# Substitutions in an antibody against a DUF1330 protein

The surface this antibody covers is built around a long loop, with neighbouring strands and one side of a helix. It belongs to a DUF1330 domain-containing protein from Alphaproteobacteria, and the binder is an Fv, a pair of heavy and light variable domains. All structures and binding effects here are predicted by a model, and none is an experimental finding.

Target sequence: MAKGYWIGRVDVSDPEGYKEYVAANAAVFRKYGARFLVRGGAFESPEGQSRSRNVVLEFADYATALACYHSPEYQAAKALRDGRSEADMLIIEGYDGPQPG

Starting design: VH: EVQLVQSGAEVKKPGASVKVSCKASGYKFTSYYAHWVRQAPGQGLEWIGGINPRTGKTFYRRKFQGRVTMTADTSTSTVYMELSSLRSEDTAVYYCARSHSQNREYFEYWGQGTLVTVSS VL: DVQVTQSPSSLSASVGDRVTITCRSSQSVEDEDGRDLLSWYLHKPGKAPQLLIYEASKRASGVPDRFSGSGSGTDFTLTISSLQPEDFATYYCQQTASKEKTFGQGTKVEIK

Co-folded model of the target and the binder:
């Protein structure tokens, strides 16, 4: 069964206030079994445009990734980042087919 | 290679303004913040402010708010710092620096420095 | 504003000595992801500053392994395990967790 993912690209304008969102989202991510693969790491952006903070979350499957985002608990946490960040969020099904080579 | 090349030394009188340039090369200009830091004679390093060249958004140390203007020209990959109402205590070497990444504001690459002397 | 204080202001040491410089922040420098946004720089007269350590303990590219950083939260240390003649310089810590990117006042290391 293919995994599910969130890919988030974020510009944080209020870092102190944004910490409230991060604290609130921890319990939600635990409930839905989310695992950070990327969390605000250093990066190079050689092509196109990028935002300053990038995250990748992994879930057991696509349905779970969607359910987490649309849950009342996550939507409550998300409200805490209103006015404190600008984000491009993408929820996507993983690929479990053949790998090159 | 990443390079930051600054404009030459300046001598100014009190009350004047100075505009220092910093031309970037070797990286995607709009993907990294630029910063300005100075060192007055006998003093430590002092952060002045920074700019996001992608958006033009600036953030200044409060001490310099109202006297400093930072701009970026994406067509020439050049950042500028203008400091107005100069005083003798503004005599310093001014450095531009690039952060490690857009959200990592520790300064991995630096320009060679520009001496600004303010004297009557 | 976050204030950053270094100790000592200056020191003299011999080649081969272990040197320790401390940096204390008035507030935690931890970011939203648990990283300590504290850096160390080396500065020699007539040259641009050089990044040594970022995120409290990570060595910048090309920096010799005799330089190490440690600490968390508000208290940080730069250690030079065996001082070399080229390490004569002034060292600065910097916090970047707040809007203002505050440097410490500097520690001048003089080699006998």
């Amino acid at each position: 069964m293919a995994k599910g993912y969130w890919i988030g690209r974020v510009d944080v304008s209020d870092p102190e206030g944004y910490k409230e969102y991060v604290a609130a989202n921890a319990a939600v991510f635990r409930k839905y079994g989310a695992r950070f693969l990327v969390r605000g790491g250093a990066f190079e952006s050689p092509e196109g445009q990028s935002r300053s903070r990038n995250v990748v979350l992994e879930f057991a499957d696509y349905a779970t990734a969607l359910a987490c985002y649309h849950s009342p608990e996550y939507q409550a946490a998300k409200a805490l980042r209103d006015g404190r960040s600008e984000a491009d969020m993408l929820i996507i099904e993983g690929y479990d087919g053949p790998q090159p080579g | 290679e990443v390079q930051l090349v600054q404009s030459g030394a300046e001598v100014k009188k009190p009350g004047a303004s100075v505009k220092v340039s910093c031309k970037a090369s070797g990286y995607k200009f709009t993907s990294y913040y630029a910063h300005w830091v100075r060192q007055a004679p006998g003093q430590g390093l002092e952060w002045i402010g920074g700019i996001n060249p992608r958006t033009g958004k600036t953030f200044y140390r409060r001490k310099f708010q109202g006297r400093v203007t930072m701009t970026a020209d994406t067509s020439t990959s050049t950042v500028y710092m203008e400091l107005s109402s100069l005083r003798s205590e503004d005599t310093a070497v001014y450095y531009c620096a690039r952060s490690h990444s857009q959200n990592r504001e520790y300064f991995e690459y630096w320009g060679q420095g520009t001496l600004v002397t303010v004297s009557s | 504003d976050v204030q950053v204080t270094q100790s000592p202001s200056s020191l003299s040491a011999s080649v081969g000595d272990r040197v320790t410089i401390t940096c204390r922040s008035s507030q935690s420098v931890e970011d939203e992801d648990g990283r300590d946004l504290l850096s160390w720089y080396l500065h020699k007269p007539g040259k641009a500053p050089q990044l040594l350590i970022y995120e409290a303990s990570k060595r910048a590219s090309g920096v010799p392994d005799r330089f190490s950083g440690s600490g968390s939260g508000t208290d940080f240390t730069l250690t030079i395990s065996s001082l070399q003649p080229e390490d004569f310089a002034t060292y600065y810590c910097q916090q970047t967790a707040s809007k203002e990117k505050t440097f410490g006042q500097g520690t001048k290391v003089e080699i006998k």

Numbering is sequential along each chain. Antibody residues are marked heavy or light, and all others belong to the target. Each mutant is made from the best design so far, called the reference, and compared with it.

## 1. Light glutamate 30 to tryptophan

Light Glu30, in CDR-L1, uses its backbone to hydrogen bond with target Lys19. With tryptophan here, the mutant scores level with the reference, and glutamate stays. The tryptophan finds no lasting partner and the backbone bond disappears, which suggests that this bond contributes little.

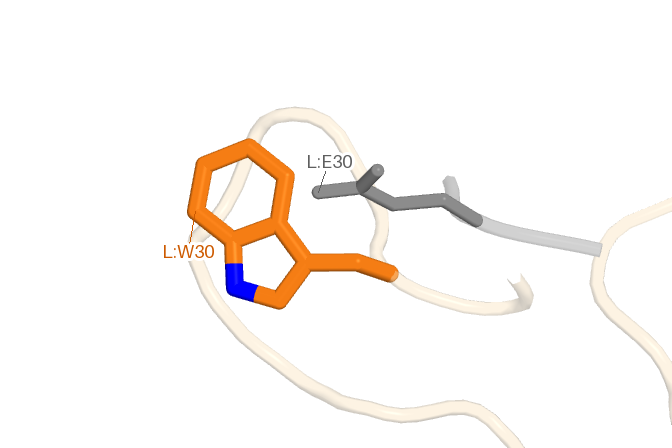
Light glutamate 30 to tryptophan, with the old side chain gray and the new one orange; target residues, blue in close-ups, are too distant to appear here. Only one of the repeated predictions is pictured each time, with dashes for its possible hydrogen bonds; the text follows the consensus of the predictions, so the two can differ.

## 2. Heavy lysine 28 to arginine

Heavy Lys28, in CDR-H1, donates a hydrogen bond to the backbone of target Gly48. The substitution is expected to help, and this mutant becomes the reference.

Arginine keeps both the charge and the bond. The gains appear in CDR-H3, where heavy Gln102 now lies against Glu44 and bonds to the backbones of Phe43 and Ser45. The benefit may therefore be indirect, with the antibody settling better along the target loop.

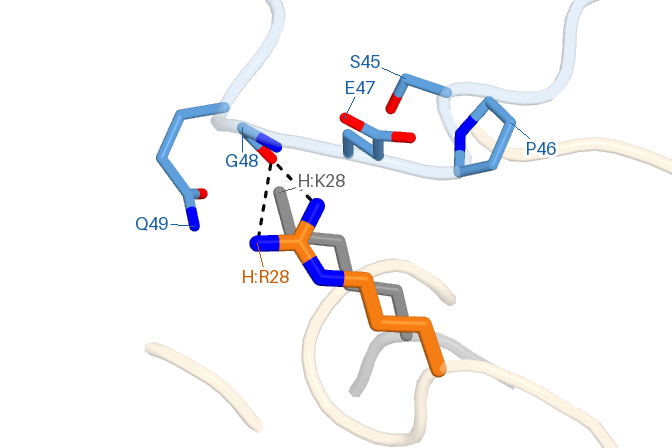
Heavy lysine 28 to arginine, beside target Ser45 through Gln49.

## 3. Heavy asparagine 103 to tyrosine and arginine 104 to serine

In CDR-H3, heavy Asn103 bonds to the backbones of target Gly41 and Ser52 and rests against Phe43 and Ser52. Heavy Arg104 bonds to the Gly40 backbone and touches Ala42.

The predicted effect is negative. Neither replacement holds on to the target, and heavy Gln102 loses its backbone bond to Phe43. A salt bridge gained between heavy Arg54 and Asp11 apparently cannot make up for the lost grip on the target's main chain.

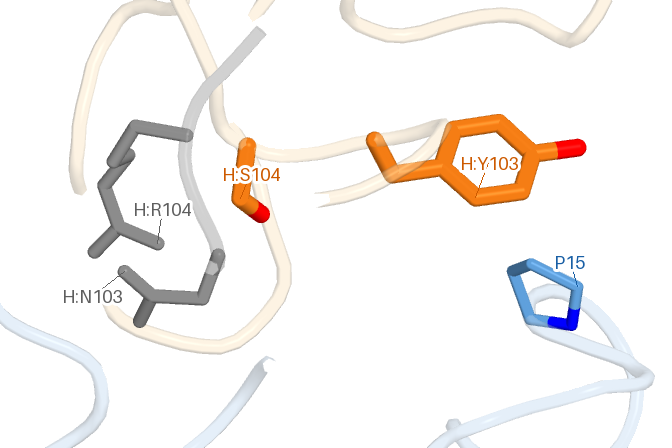
Heavy asparagine 103 to tyrosine and arginine 104 to serine, with target Pro15 and the old binder laid onto the new pose.

## 4. Heavy histidine 100 to tryptophan, light arginine 35 to glutamate

Heavy His100, in CDR-H3, has no consistent partner, while light Arg35, in CDR-L1, bonds to the backbones of target Arg39 and Gly40. This mutant scores far below the reference.

The tryptophan reaches Ala42, but the glutamate disengages. Arginine can donate hydrogen bonds to backbone carbonyls and glutamate cannot, a plausible cause of the drop, although the bulky tryptophan may share the blame.

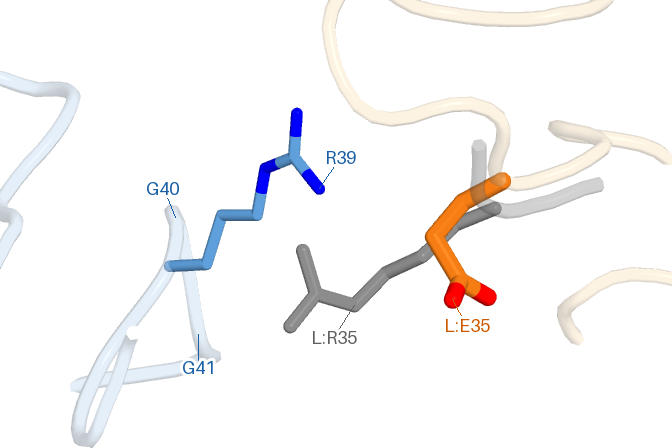
Light arginine 35 to glutamate, near target Arg39, Gly40 and Gly41.

## 5. Heavy glutamine 102 to tryptophan, light glutamate 32 to aspartate

Heavy Gln102 runs along target Phe43, Glu44 and Ser45, hydrogen bonding to Phe43, Ser45 and Ser50. Light Glu32 lies against Tyr18 and Val22 and forms a salt bridge with Arg53.

Together the substitutions are expected to hurt. The pose shifts, placing the tryptophan against Val12, Pro15, Tyr18 and Arg53, while the shorter aspartate touches only Lys19. The new aromatic contacts probably do not repay the loss of the loop bonds and the salt bridge.

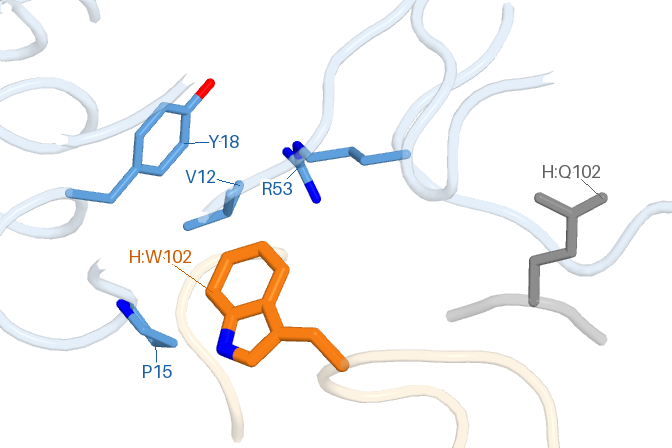
Heavy glutamine 102 to tryptophan, with target Val12, Pro15, Tyr18 and Arg53 and the old binder laid onto the new pose.

## 6. Heavy asparagine 103 to glutamine

This substitution adds one methylene to heavy Asn103, whose amide bonds to the backbones of target Gly41 and Ser52. The mutant scores below the reference.

Glutamine gives up those bonds and leans on Arg53, and neighbouring heavy Gln102 loses its hold on Phe43. Since the amide chemistry is unchanged, side-chain length seems to be what matters.

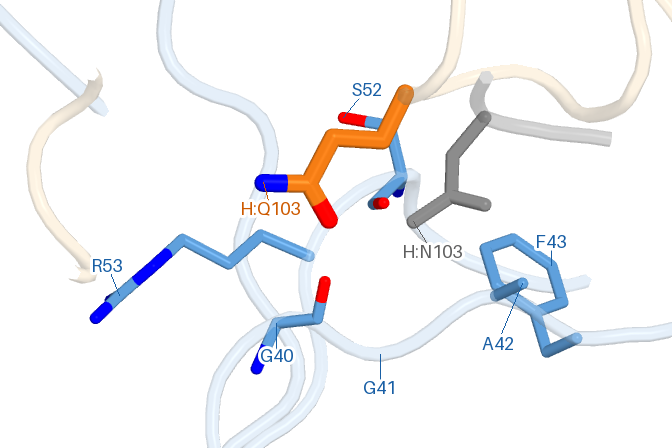
Heavy asparagine 103 to glutamine, among target Gly40 through Phe43, Ser52 and Arg53.

## 7. Heavy arginine 28 to lysine and tyrosine 32 to threonine

Heavy Arg28 bonds to the target Gly48 backbone, and heavy Tyr32, also in CDR-H1, just grazes Glu44. For this pair, the predicted effect is negative.

Lysine only brushes Pro46, threonine has no stable contact, and heavy Gln102 loses its Phe43 backbone bond and its contact with Glu44. Undoing mutant 2 could account for the decline, so the threonine's own effect is unclear.

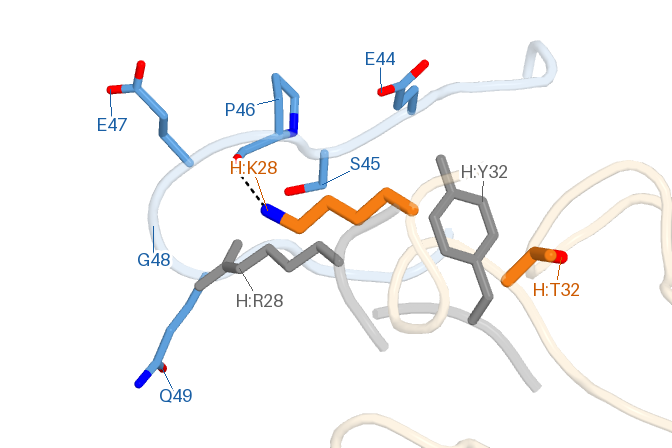
Heavy arginine 28 to lysine and tyrosine 32 to threonine, along target Glu44 through Gln49.

## 8. Heavy tyrosine 32 to phenylalanine and glutamine 102 to glutamate

Heavy Tyr32 sits at the edge of target Glu44, and heavy Gln102 follows the loop from Phe43 to Ser45, also bonding to Ser50. The mutant scores above the reference, and both substitutions carry forward.

Phenylalanine now rests against Glu44. Glutamate keeps the loop contacts, though not the Ser50 bond, and heavy Arg54 gains a hydrogen bond to Gln49. Both replacements roughly preserve shape, which may let the fit tighten without disruption, but neither can be credited alone.

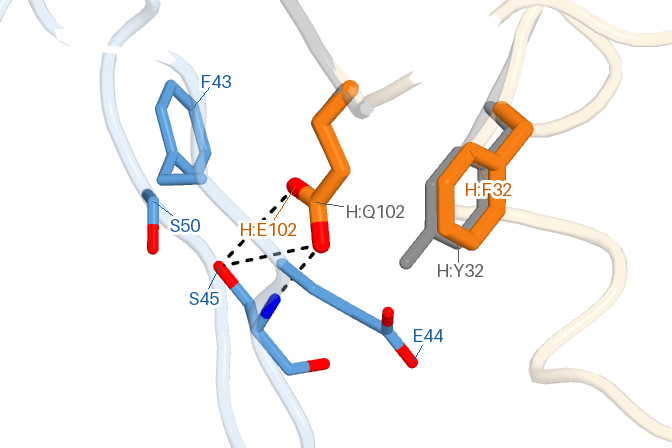
Heavy tyrosine 32 to phenylalanine and glutamine 102 to glutamate, with target Phe43, Glu44, Ser45 and Ser50.

## 9. Light glycine 34 to glutamate and arginine 35 to tyrosine

Light Gly34 makes no regular contact, whereas light Arg35 holds the backbone of target Arg39 and Gly40. The predicted effect is strongly negative.

Tyrosine only skims Arg39, the new glutamate finds no partner, and light Glu32 loses its salt bridge to Arg53. As in mutant 4, removing the arginine's backbone bonds is the likely cost, though again a second substitution accompanies it.

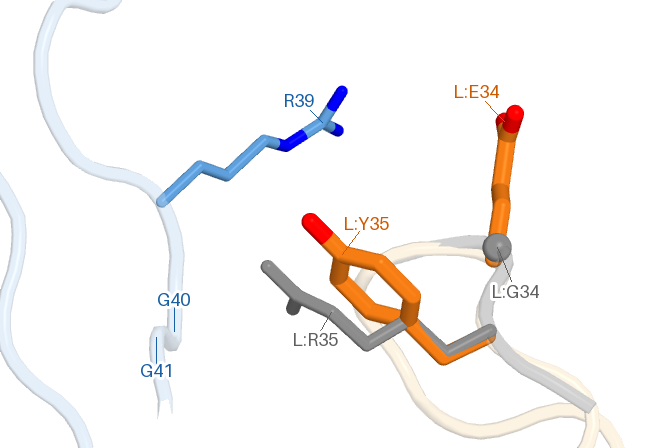
Light glycine 34 to glutamate and arginine 35 to tyrosine, near target Arg39, Gly40 and Gly41.

## 10. Heavy phenylalanine 32 to asparagine

The ring of heavy Phe32 lies against target Glu44. Asparagine in its place is expected to hurt. That contact vanishes, as does the one between heavy Ser101 and Ala42. A small polar side chain probably cannot cover the glutamate's carbon stem as a broad ring does.

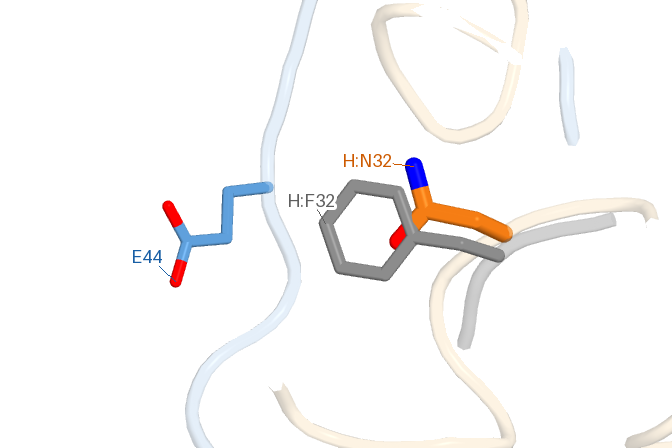
Heavy phenylalanine 32 to asparagine, beside target Glu44.

## 11. Heavy arginine 28 to serine, light glutamate 32 to glutamine

In this reference, heavy Arg28 bonds to the backbones of target Ser45 and Gly48 and touches Glu47. Light Glu32 contacts Tyr18 and pairs with the charge of Arg53. The double mutant scores below the reference.

Serine contacts Glu44 and Pro46 instead, and glutamine stays against Arg53 without a salt bridge. Heavy Glu102 also loses its backbone bond to Phe43. Shorter reach at one site, lost charge at the other, or both could be responsible.

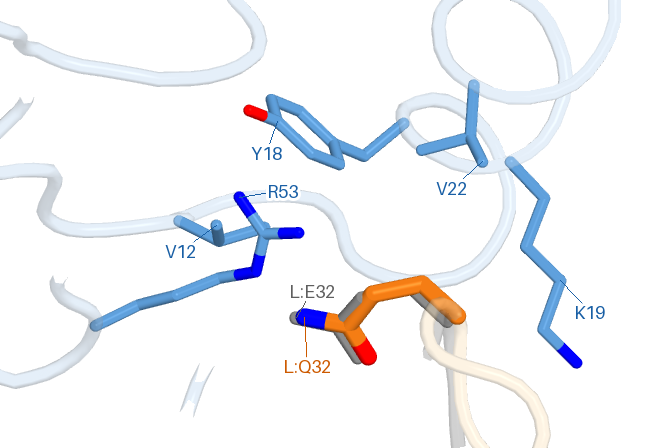
Light glutamate 32 to glutamine, with target Val12, Tyr18, Lys19, Val22 and Arg53.

## 12. Light aspartate 33 to proline and arginine 35 to serine

Light Asp33 forms salt bridges with both target Arg39 and Arg53, close to where light Arg35 bonds to the target backbone. Replacing the two is expected to hurt badly.

No reliable binding arrangement emerges, so new contacts cannot be described. On chemical grounds, proline removes the charge and constrains the loop, while serine is probably too short to stand in for arginine.

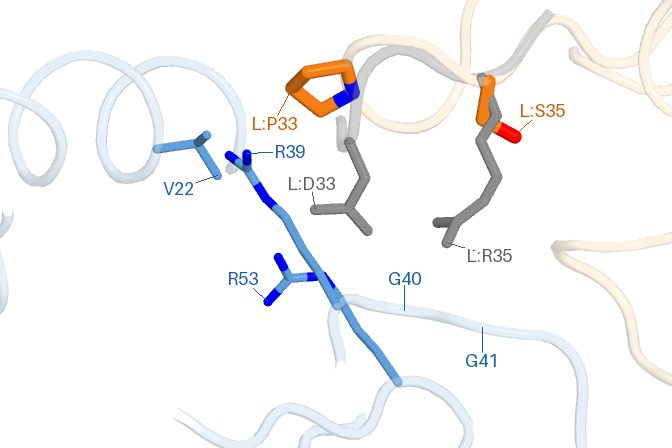
Light aspartate 33 to proline and arginine 35 to serine, laid onto the earlier design's pose near target Val22, Arg39, Gly40, Gly41 and Arg53.

## 13. Light glutamate 32 to tyrosine and glycine 34 to glutamate

Light Glu32 touches target Tyr18 and forms a salt bridge with Arg53, while light Gly34 has no partner. The predicted effect is positive, and both substitutions enter the reference.

Tyrosine spreads across Val12, Pro15, Tyr18 and Arg53, and its backbone bonds to Arg39. Light Glu34 forms a salt bridge with Arg39. The pair may work by covering a partly nonpolar patch while relocating the negative charge. The same glutamate appeared in mutant 9, which further implicates the loss of light Arg35 there.

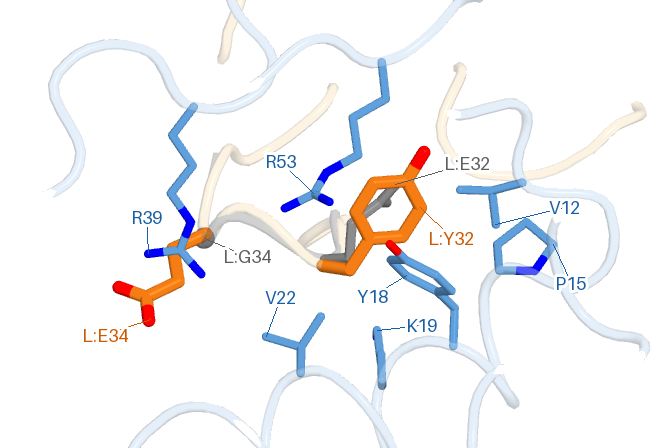
Light glutamate 32 to tyrosine and glycine 34 to glutamate, with target residues including Val12, Pro15, Tyr18, Arg39 and Arg53.

## 14. Heavy phenylalanine 32 to glycine, light tyrosine 32 to lysine

Heavy Phe32 covers target Glu44, and light Tyr32 covers Val12, Pro15, Tyr18 and Arg53. This mutant scores far below the reference.

Glycine loses the Glu44 contact. Lysine still reaches Val12 and Tyr18 but brings a positive charge beside Arg53, and light Glu30 loses its bond to Lys19. Lost packing and charge repulsion probably both contribute.

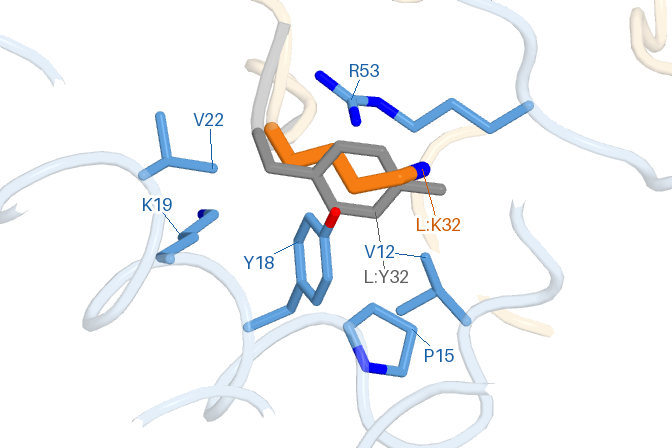
Light tyrosine 32 to lysine, among target Val12, Pro15, Tyr18, Lys19, Val22 and Arg53.

## 15. Light aspartate 33 to glutamine

Light Asp33 bridges the charges of target Arg39 and Arg53. With glutamine there, the predicted effect is strongly negative.

Glutamine still touches and hydrogen bonds to both residues, but the salt bridges are gone. The heavy chain also rearranges its contacts, with heavy Phe32 leaving Glu44. This single substitution suggests that a longer, neutral side chain is a poor replacement for a compact acid between two arginines.

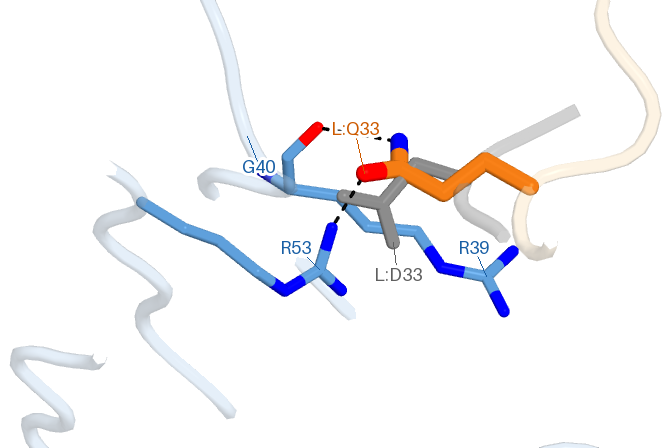
Light aspartate 33 to glutamine, with target Arg39, Gly40 and Arg53.

## 16. Heavy arginine 104 to lysine

Heavy Arg104 bonds to the backbone of target Gly40 and touches Ala42. Lysine is expected to help, and it joins the reference.

Both contacts survive, and one with Gly41 is added. The compact amine may fit this glycine-rich stretch more closely than the broad guanidinium group, while still donating the hydrogen bond.

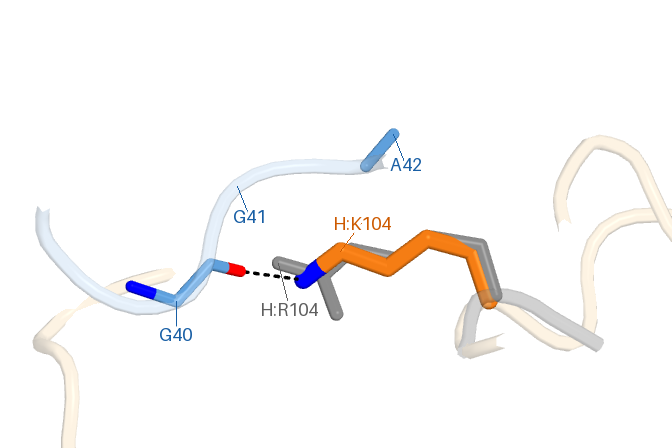
Heavy arginine 104 to lysine, beside target Gly40, Gly41 and Ala42.

## 17. Heavy serine 31 to aspartate, light tyrosine 32 to arginine

Heavy Ser31 makes only glancing contact with target Ser45, while light Tyr32 lies across Val12, Pro15, Tyr18 and Arg53. The pair scores far below the reference.

Aspartate gains a bond to the Ser45 backbone, but heavy Glu102 loses its bond to Phe43. Arginine contacts Tyr18 and Val22, gives up Val12 and Pro15, and sits close to Arg53. The parallel with mutant 14 points to repulsion, although neither mutant isolates it.

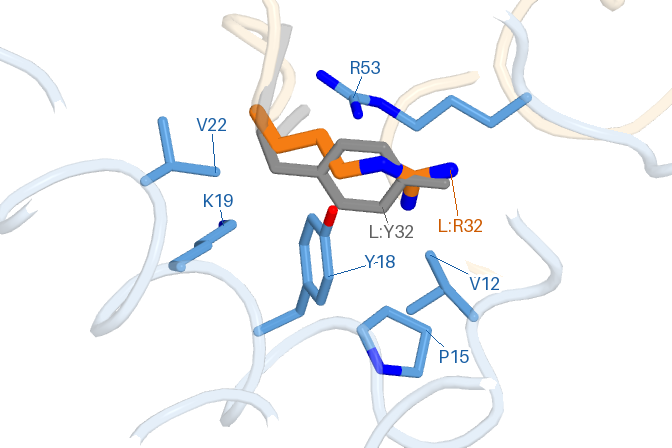
Light tyrosine 32 to arginine, among target Val12, Pro15, Tyr18, Lys19, Val22 and Arg53.

## What this target wants from a binder

The best design is mutant 16, which scores far above the start and has a confidently predicted interface. It carries heavy Arg28, Phe32, Glu102 and Lys104, together with light Tyr32 and Glu34.

Final design: VH: EVQLVQSGAEVKKPGASVKVSCKASGYRFTSFYAHWVRQAPGQGLEWIGGINPRTGKTFYRRKFQGRVTMTADTSTSTVYMELSSLRSEDTAVYYCARSHSENKEYFEYWGQGTLVTVSS VL: DVQVTQSPSSLSASVGDRVTITCRSSQSVEDYDERDLLSWYLHKPGKAPQLLIYEASKRASGVPDRFSGSGSGTDFTLTISSLQPEDFATYYCQQTASKEKTFGQGTKVEIK

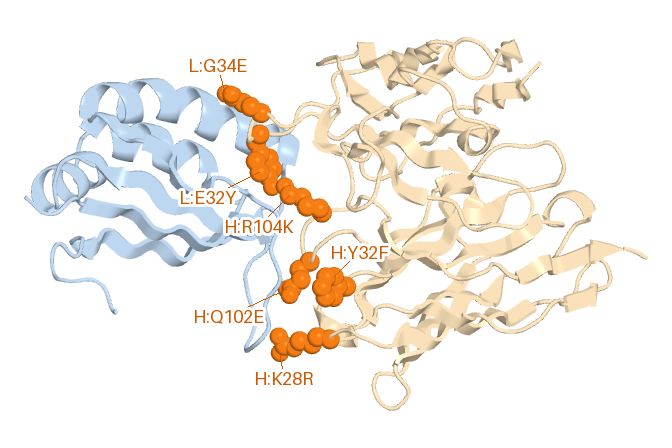
The whole final complex, with the target pale blue, the binder pale orange and side chains that differ from the start as orange spheres.

Along the target loop from Gly40 to Gly48, the predictions favor hydrogen bonds to exposed backbone from side chains of suitable length: arginine at heavy 28, asparagine at heavy 103, lysine at heavy 104 and arginine at light 35. Heavy Glu102 adds a main-chain bond to Phe43, which several lower-scoring mutants lose, and a phenylalanine at heavy 32 covers Glu44.

Around target Arg39 and Arg53, they favor negative charge, most clearly aspartate at light 33. Glutamate at light 34 and tyrosine at light 32 are favored as a pair, the acid meeting Arg39 and the ring covering Val12, Pro15 and Tyr18.

The predictions argue directly against a neutral glutamine at light 33, a longer amide at heavy 103 and a small polar residue at heavy 32. From paired substitutions only, they also argue against removing light Arg35, putting a bulky ring at heavy 102, or placing a positive charge at light 32 beside target Arg53.